Designing a nanobody against Gll2830

The surface that the starting nanobody covered on Gll2830, a protein from Gloeobacterales, was largely helical. Leucine and tryptophan side chains formed a hydrophobic patch, with a lysine at one edge and an aspartate-bearing loop at another. Nothing here was measured in a laboratory: the structures were predicted, and each effect was judged from the computed interface.

Target sequence: MSPMSSQSSLKPIAGAALIQEWLKAKLSERLKISTEEIDPEETFSSHGLSSAQALILLAQLEEWLDLHLSPTLFWNHPTLVSFSHRIAEEAAGPAHPKPDQGEPRWKR

Starting nanobody: EVQLQASGGGLVQAGGSLRLSCAASRSFRGVLLLGWYRQAPGKQRELVASILGLDIITYPDSVKGRFAISRDNAENTVYLQMNSLKPEDTAVYYCNTEYLGLGEFWGQGTQVTVSS

In silico complex, binder last:
Amino acid sequence: MSPMSSQSSLKPIAGAALIQEWLKAKLSERLKISTEEIDPEETFSSHGLSSAQALILLAQLEEWLDLHLSPTLFWNHPTLVSFSHRIAEEAAGPAHPKPDQGEPRWKR
Amino acid sequence: EVQLQASGGGLVQAGGSLRLSCAASRSFRGVLLLGWYRQAPGKQRELVASILGLDIITYPDSVKGRFAISRDNAENTVYLQMNSLKPEDTAVYYCNTEYLGLGEFWGQGTQVTVSS
Repeated sequence: MSPMSSQSSLKPIAGAALIQEWLKAKLSERLKISTEEIDPEETFSSHGLSSAQALILLAQLEEWLDLHLSPTLFWNHPTLVSFSHRIAEEAAGPAHPKPDQGEPRWKR
Repeated sequence: EVQLQASGGGLVQAGGSLRLSCAASRSFRGVLLLGWYRQAPGKQRELVASILGLDIITYPDSVKGRFAISRDNAENTVYLQMNSLKPEDTAVYYCNTEYLGLGEFWGQGTQVTVSS
């Protein structure tokens, strides 16, 4: 089945693009750079985000998205594109179990 | 499934005001985007107002300063206050949500007609 005209082998995950837009806005605000200066395929640290700022951003994401998020996500998915895609995967189901307080994500 | 029910449209003279409401059947927990779009006959649907996350609001220049989006989380309702209405604002207005993990949902729409 191919209802899309996409040429990418990567499948979009619902919400990933919106999380990426939100991240751009928050990086622009925190780092005082324009959103046009943010390259979603460069790492958070290459834009100047410190480890302390990253943890603050993670906490904001957890509050907004009502998710439990490991800080290791920044190391394993260090770009806006990869990070937002991984967050959307966490919400979509238990493709990757995470160490939280209990229920498999697919039960949500 | 999330059901969205838009209401508040009607006929109004130019310069008048209307307030649209969009009630969701689901809590806004996990909502990524709340939005209002409009479509006039023969034209493409266009964004009118959106809230991304908790606080990032966007308006196109055509309505900025005249329209205001807001949300009431206790009532699971998003609003569009439309002031200084012009005949060019005549359209069917649709509310839209996108929820993390569930995808995008659209309301049925409510007709707004602004007479000159």

Residues are numbered sequentially along each chain, without an antibody numbering scheme. In the starting model, the binder's CDR1 lay against target Gly15, Leu18, Trp64 and Asp66. CDR2 covered target Leu18, Glu21, Trp22, Lys26 and Trp64, while CDR3 reached Gly15, Leu18, Leu65, Ala88 and Ala91. Each variant carried one swap and was compared with the parent sequence, meaning the best design up to that point.

1. The first variant changed glycine 30 to arginine in CDR1, where the glycine had made no lasting contact with the target. The modelled interaction got much stronger. The binder settled into an adjusted position, with Arg30 hydrogen bonded to the backbone of target Leu65 and Asp66 and resting against Leu65 and Leu67. Arginine probably suited this junction of helix and loop because its long stalk can lie along leucines while its tip donates hydrogen bonds to backbone carbonyls. This variant became the parent sequence.

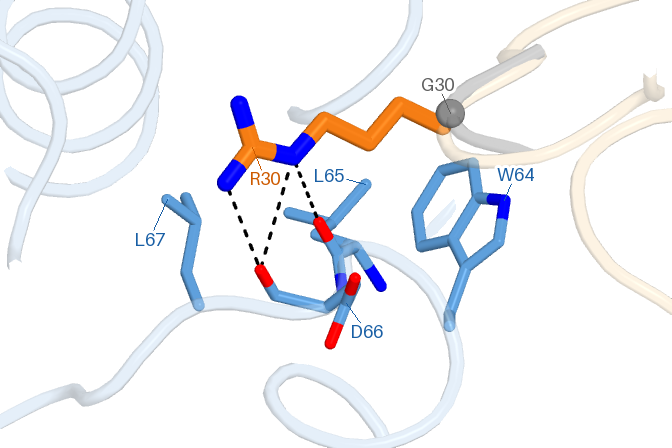
Glycine 30 to arginine beside target Trp64, Leu65, Asp66 and Leu67, with the old residue in gray, the new one in orange and the target in blue. Only one of the repeated predictions is pictured each time, with dashes for its possible hydrogen bonds; only those that persist from model to model count as bonds in the text.

2. Leu32 of CDR1 touched target Gly15, Leu18 and Trp64. The swap of leucine 32 to valine was predicted to be neutral. Valine kept Leu18 and Trp64 but fell short of Gly15, which binder Leu100 now touched, and Arg30 gained contact with target Ala91, including a backbone hydrogen bond. A smaller aliphatic side chain apparently served about as well here. The parent sequence kept its leucine.

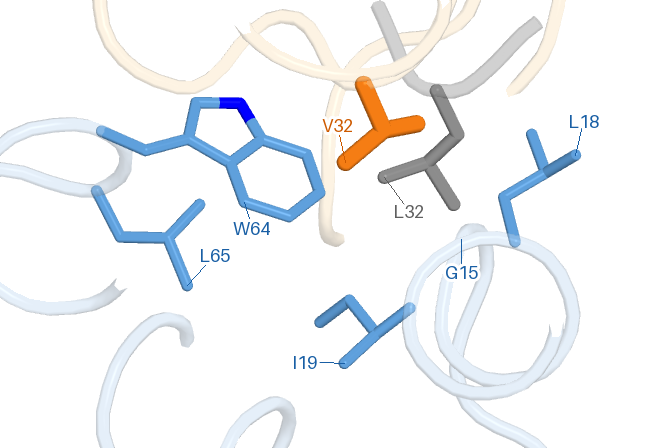
Leucine 32 to valine, with target Gly15, Leu18, Ile19, Trp64 and Leu65.

3. Next came arginine 30 to proline, replacing the residue that bonded to the backbone of target Leu65 and Asp66 and leaned on Leu65 and Leu67. This variant was predicted to bind worse. Proline touched only Leu65, the binder moved, and its Glu98 lost a hydrogen bond to the backbone of target Gly15. Proline has no hydrogen bond donor, so it could probably replace only a little of arginine's nonpolar contact. Arg30 stayed.

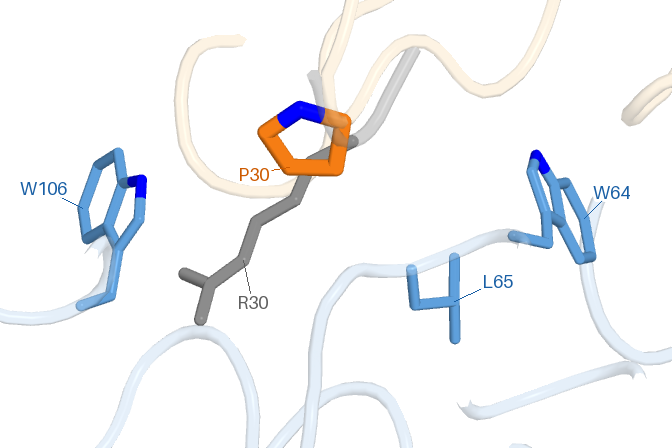
Arginine 30 to proline, with target Trp64, Leu65 and Trp106.

4. In CDR2, Asp55 formed a salt bridge with target Lys26. Changing aspartate 55 to leucine made the modelled interaction much weaker. Leucine found no consistent partner, and the nanobody adopted a different binding arrangement. The charge pair at the edge of the hydrophobic patch may have helped fix the binder's orientation, which a nonpolar side chain could not do. The swap was dropped.

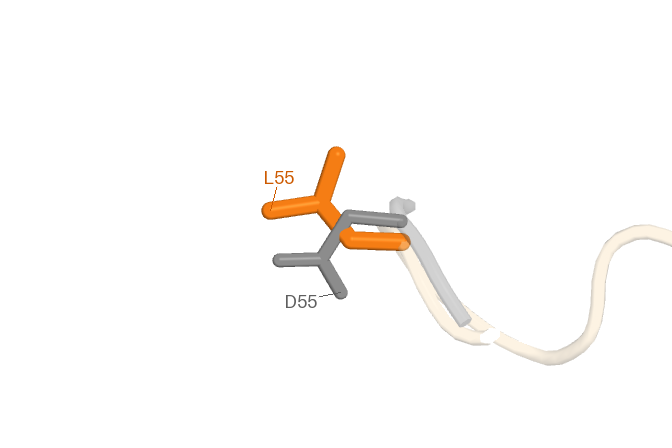
Aspartate 55 to leucine, with no target residue near enough to be drawn.

5. Gly53 of CDR2 only grazed target Trp22 and Trp64. The swap of glycine 53 to arginine was predicted to be strongly deleterious. No reliable placement of the binder emerged, so its new contacts could not be read. A likely explanation was that the loop passed too close to the tryptophans to admit a long side chain, or needed a backbone shape that favors glycine. The glycine was retained.

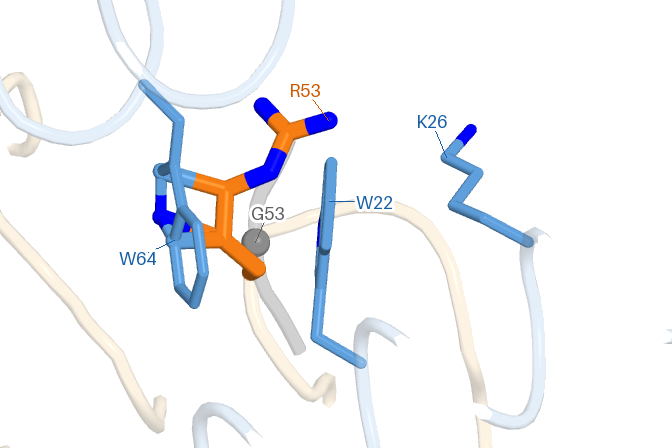
Glycine 53 to arginine, with target Trp22, Lys26 and Trp64.

6. Arg29 in CDR1 lay against target Asp66 and formed a salt bridge with it. With the swap of arginine 29 to aspartate, the binder was predicted to bind worse. Asp29 had no stable contact with the target, and neighboring Arg30 no longer rested against Leu65. Reversing the charge presumably turned attraction to Asp66 into repulsion and unsettled the adjacent residue. The parent sequence was unchanged.

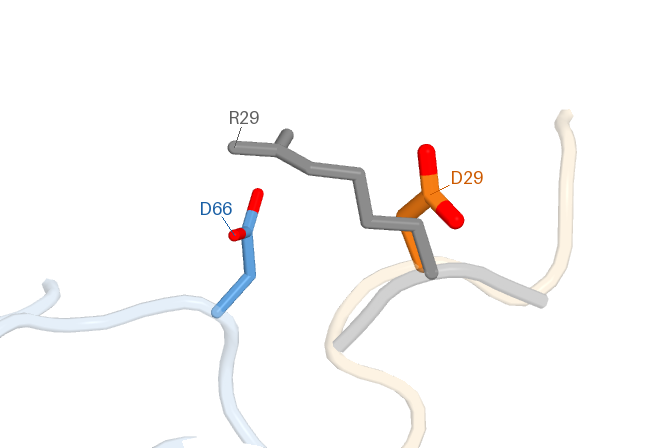
Arginine 29 to aspartate, with target Asp66.

7. The swap of arginine 30 to threonine again replaced the binder's link to target Leu65, Asp66 and Leu67. The modelled interaction became much weaker. Threonine held no persistent contact, and the binder changed position. Although its hydroxyl can donate a hydrogen bond, it was probably too short to reach the backbone that arginine had engaged. It was not carried forward.

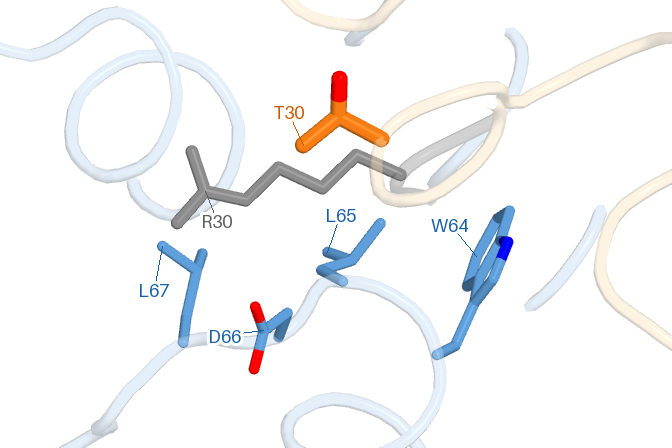
Arginine 30 to threonine, with target Trp64, Leu65, Asp66 and Leu67.

8. Leu52 of CDR2 sat against Leu18, Glu21 and Trp22 on a target helix. Exchanging leucine 52 to tryptophan was predicted to be deleterious. Tryptophan kept those partners and added Trp64, but the binder was displaced. Its Leu32 and Gly53 gained backbone hydrogen bonds with target Trp64 and Trp22, respectively, and Arg30 gained a salt bridge with Asp66. However, Arg30 lost its hydrogen bond and nonpolar contact with Leu65, and Arg29 fitted less closely against Asp66. The large ring seemed to buy new contacts at the expense of more useful ones, and Leu52 remained.

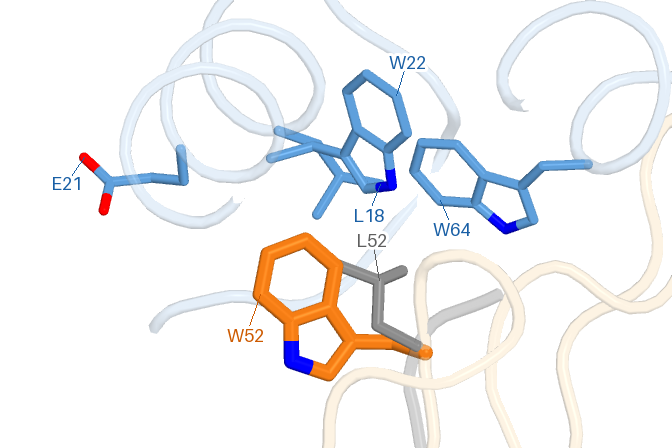
Leucine 52 to tryptophan, with target Leu18, Glu21, Trp22 and Trp64.

9. Another variant changed arginine 30 to glutamate, at the position touching target Leu65 and Leu67 and bonded to the backbone of Leu65 and Asp66. It was predicted to bind much worse. Glutamate made no dependable contact, and binder Arg29 lost its close fit against Asp66. A carboxylate cannot donate hydrogen bonds to carbonyls, and it was probably repelled by Asp66 as well. The parent sequence kept arginine.

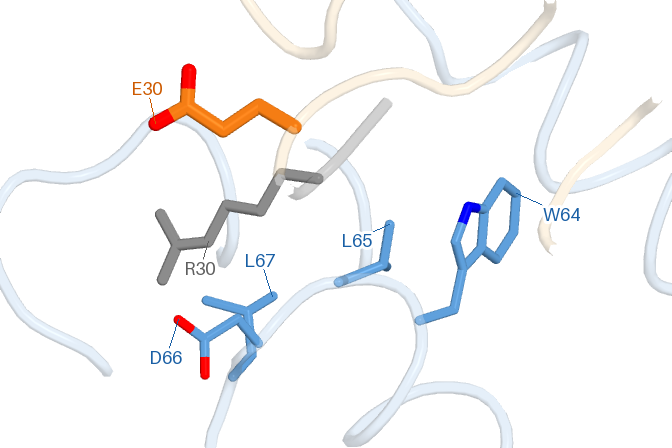
Arginine 30 to glutamate, with target Trp64, Leu65, Asp66 and Leu67.

10. The swap of arginine 30 to isoleucine put a purely nonpolar side chain where arginine had both hydrogen bonded to the target backbone and touched Leu65 and Leu67. The predicted effect was strongly deleterious. Isoleucine merely brushed Leu65, and the binder moved. Together with the other residues tried here, this suggested that the site rewarded reach combined with hydrogen bond donors, and that hydrophobicity alone was insufficient. The swap was discarded.

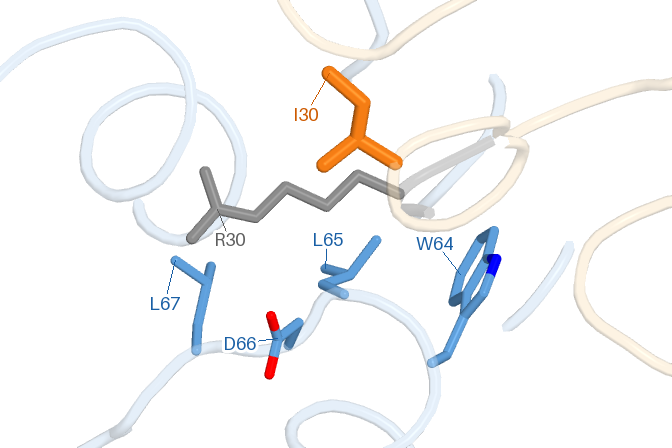
Arginine 30 to isoleucine, with target Trp64, Leu65, Asp66 and Leu67.

11. Binder Gly53, in light contact with target Trp22 and Trp64, was changed again, this time from glycine 53 to tyrosine. The modelled interaction weakened greatly, and the binder could not be placed with confidence. Aromatic rings often pair well with tryptophan, but tyrosine fared poorly just as arginine had, which pointed to limited room or a need for glycine's flexibility. Smaller replacements were not tested, and Gly53 stayed.

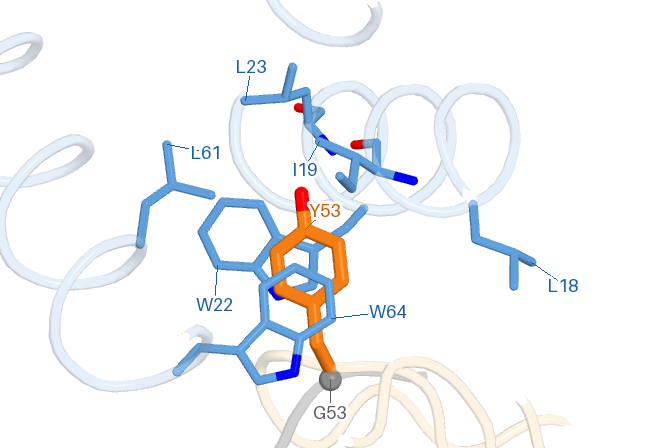
Glycine 53 to tyrosine, with target residues including Leu18, Trp22 and Trp64.

12. The swap of leucine 52 to phenylalanine altered the CDR2 residue lying against target Leu18, Glu21 and Trp22. This variant was predicted to bind much worse. Phenylalanine kept those partners and added Trp106 as the binder repositioned. Binder Leu33 left Leu18 for Arg105 and Trp106, and framework Leu47 met Arg108. Meanwhile, binder Ile56 lost Trp22 and Glu98 lost its bond to Gly15. Contacts with the target's C-terminal end apparently did not compensate for a poorer fit on the main patch, although the contacts did not explain why phenylalanine cost more than the larger tryptophan. The parent sequence stood.

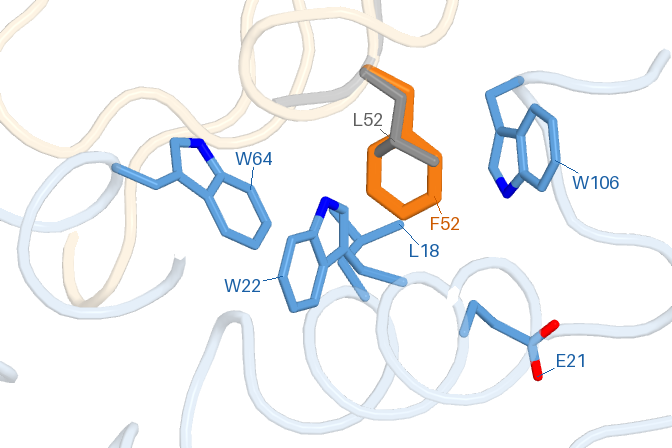
Leucine 52 to phenylalanine, with target Leu18, Glu21, Trp22, Trp64 and Trp106.

13. Changing leucine 52 to isoleucine kept the size of the side chain facing target Leu18, Glu21 and Trp22 but moved its branch point. The modelled interaction got weaker. Isoleucine touched the same residues, so the contacts alone did not account for the loss. Since both aromatic replacements had also done worse, leucine's particular shape may have mattered. It was kept.

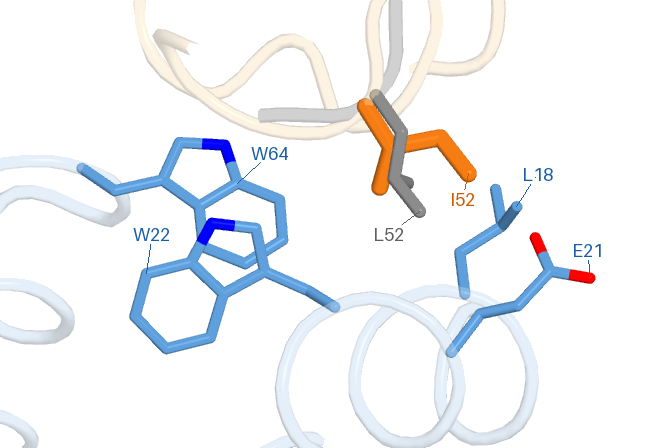
Leucine 52 to isoleucine, with target Leu18, Glu21, Trp22 and Trp64.

14. Leu33 of CDR1 touched target Leu18. The swap of leucine 33 to threonine left predicted binding about the same. Threonine still reached Leu18, while binder Glu98 lost its hydrogen bond to Gly15 and framework Asn73 gained one to the backbone of target Arg105. This position seemed able to accept a smaller, more polar residue, but with no clear gain the parent sequence kept Leu33.

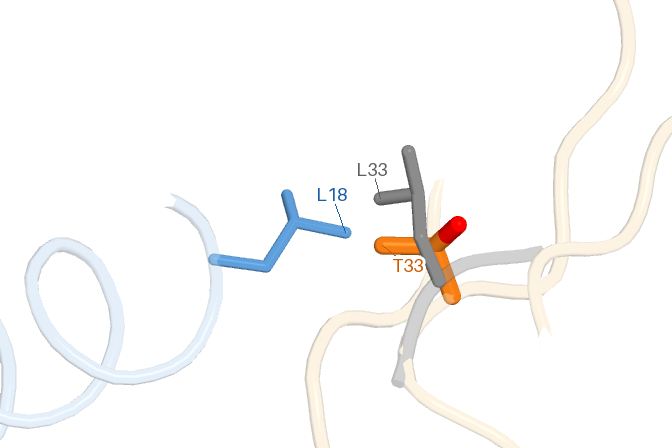
Leucine 33 to threonine, with target Leu18.

15. The swap of leucine 32 to tyrosine enlarged the CDR1 residue nestled against target Gly15, Leu18 and Trp64. It was predicted to be strongly deleterious. Tyrosine touched the same residues, but the binder shifted: Arg30 lost its bond to the Asp66 backbone and its contact with Leu67, and Glu98 lost its bond to Gly15. A site that had accepted the smaller valine probably could not hold a ring without pushing other contacts apart. Leu32 was retained.

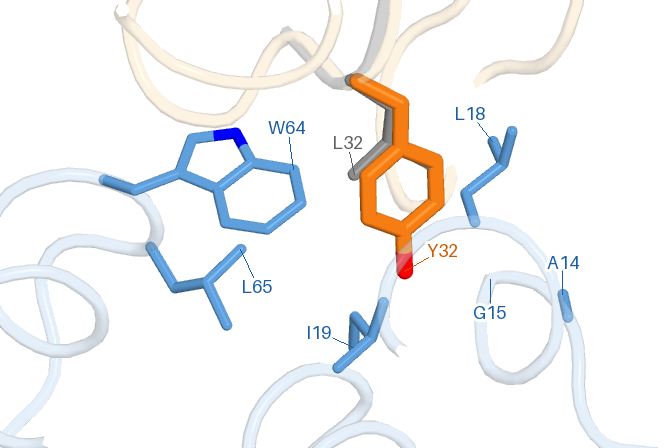
Leucine 32 to tyrosine, with target residues including Gly15, Leu18 and Trp64.

16. In CDR3, Glu98 hydrogen bonded to the backbone of target Gly15 and lay against Leu18. The variant with glutamate 98 to histidine was predicted to bind better. Histidine gave up the hydrogen bond but rested against Ala14 and Leu18, and binder Ser27 gained contact with target Trp106. A mostly uncharged ring may have suited this nonpolar stretch of helix better than a carboxylate, which is costly to bury. This variant became the parent sequence.

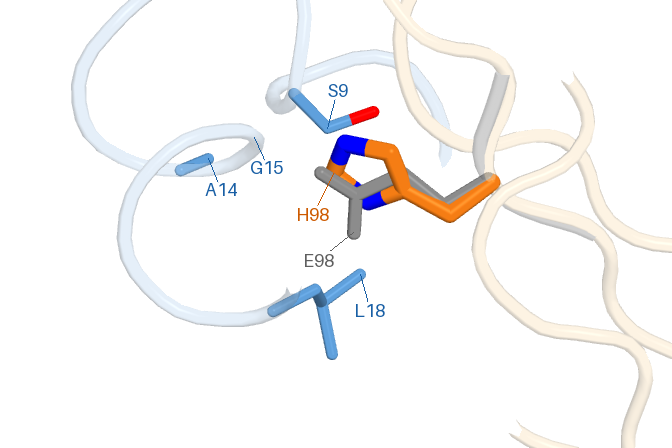
Glutamate 98 to histidine, with target Ser9, Ala14, Gly15 and Leu18.

17. On this new parent sequence, leucine 32 to aspartate replaced the side chain touching target Gly15, Leu18 and Trp64. The modelled interaction got much weaker, and no trustworthy arrangement of the complex was obtained. Since valine had been tolerated, the likely problem was a charge in a hydrophobic site, rather than the smaller size. The swap was not kept.

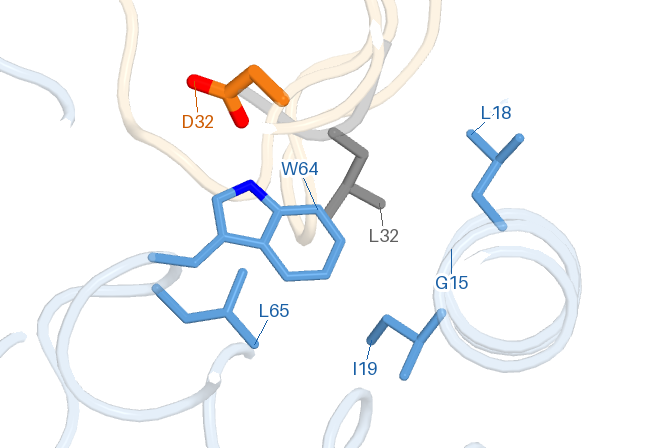
Leucine 32 to aspartate, with target Gly15, Leu18, Ile19, Trp64 and Leu65.

The best design overall carried two swaps, glycine 30 to arginine and glutamate 98 to histidine. It was predicted to bind much better than the starting nanobody, and its interface was modelled with confidence.

Final nanobody: EVQLQASGGGLVQAGGSLRLSCAASRSFRRVLLLGWYRQAPGKQRELVASILGLDIITYPDSVKGRFAISRDNAENTVYLQMNSLKPEDTAVYYCNTHYLGLGEFWGQGTQVTVSS

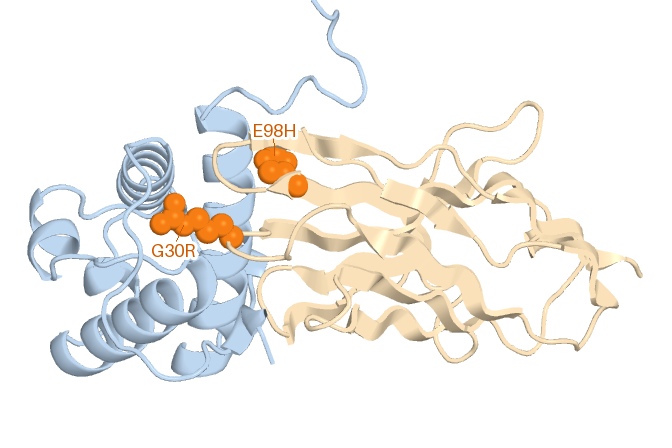
The whole final complex, with the target in pale blue, the binder in pale orange and the side chains that differ from the start as orange spheres.

In the final model, binder Val31 still formed a backbone hydrogen bond with target Trp64, Leu54 and Ile56 lay against Trp64 and Trp22, respectively, and Leu100 covered Leu65, Ala88 and Ala91. Binder Ser27, Arg29, Leu54, Asp55 and Asn73 also met the target's C-terminal stretch from Arg105 to Arg108, though no variant isolated the value of those contacts.

Against this target, the predictions favored compact aliphatic side chains on the patch formed by Leu18, Trp22 and Trp64: leucine at binder position 52, and leucine or valine at 32, with glycine preserved at 53. Position 33 tolerated threonine, and histidine was preferred to glutamate at 98. At the edges, they favored Arg30 reaching the backbone of target Leu65 and Asp66, Arg29 pairing with Asp66, and Asp55 pairing with Lys26. The changes to avoid, by the same predictions, were aromatic rings at 32 or 52, even isoleucine at 52, bulky residues at 53, acidic residues at 29, 30 or 32, shorter side chains at 30, and a nonpolar replacement for Asp55.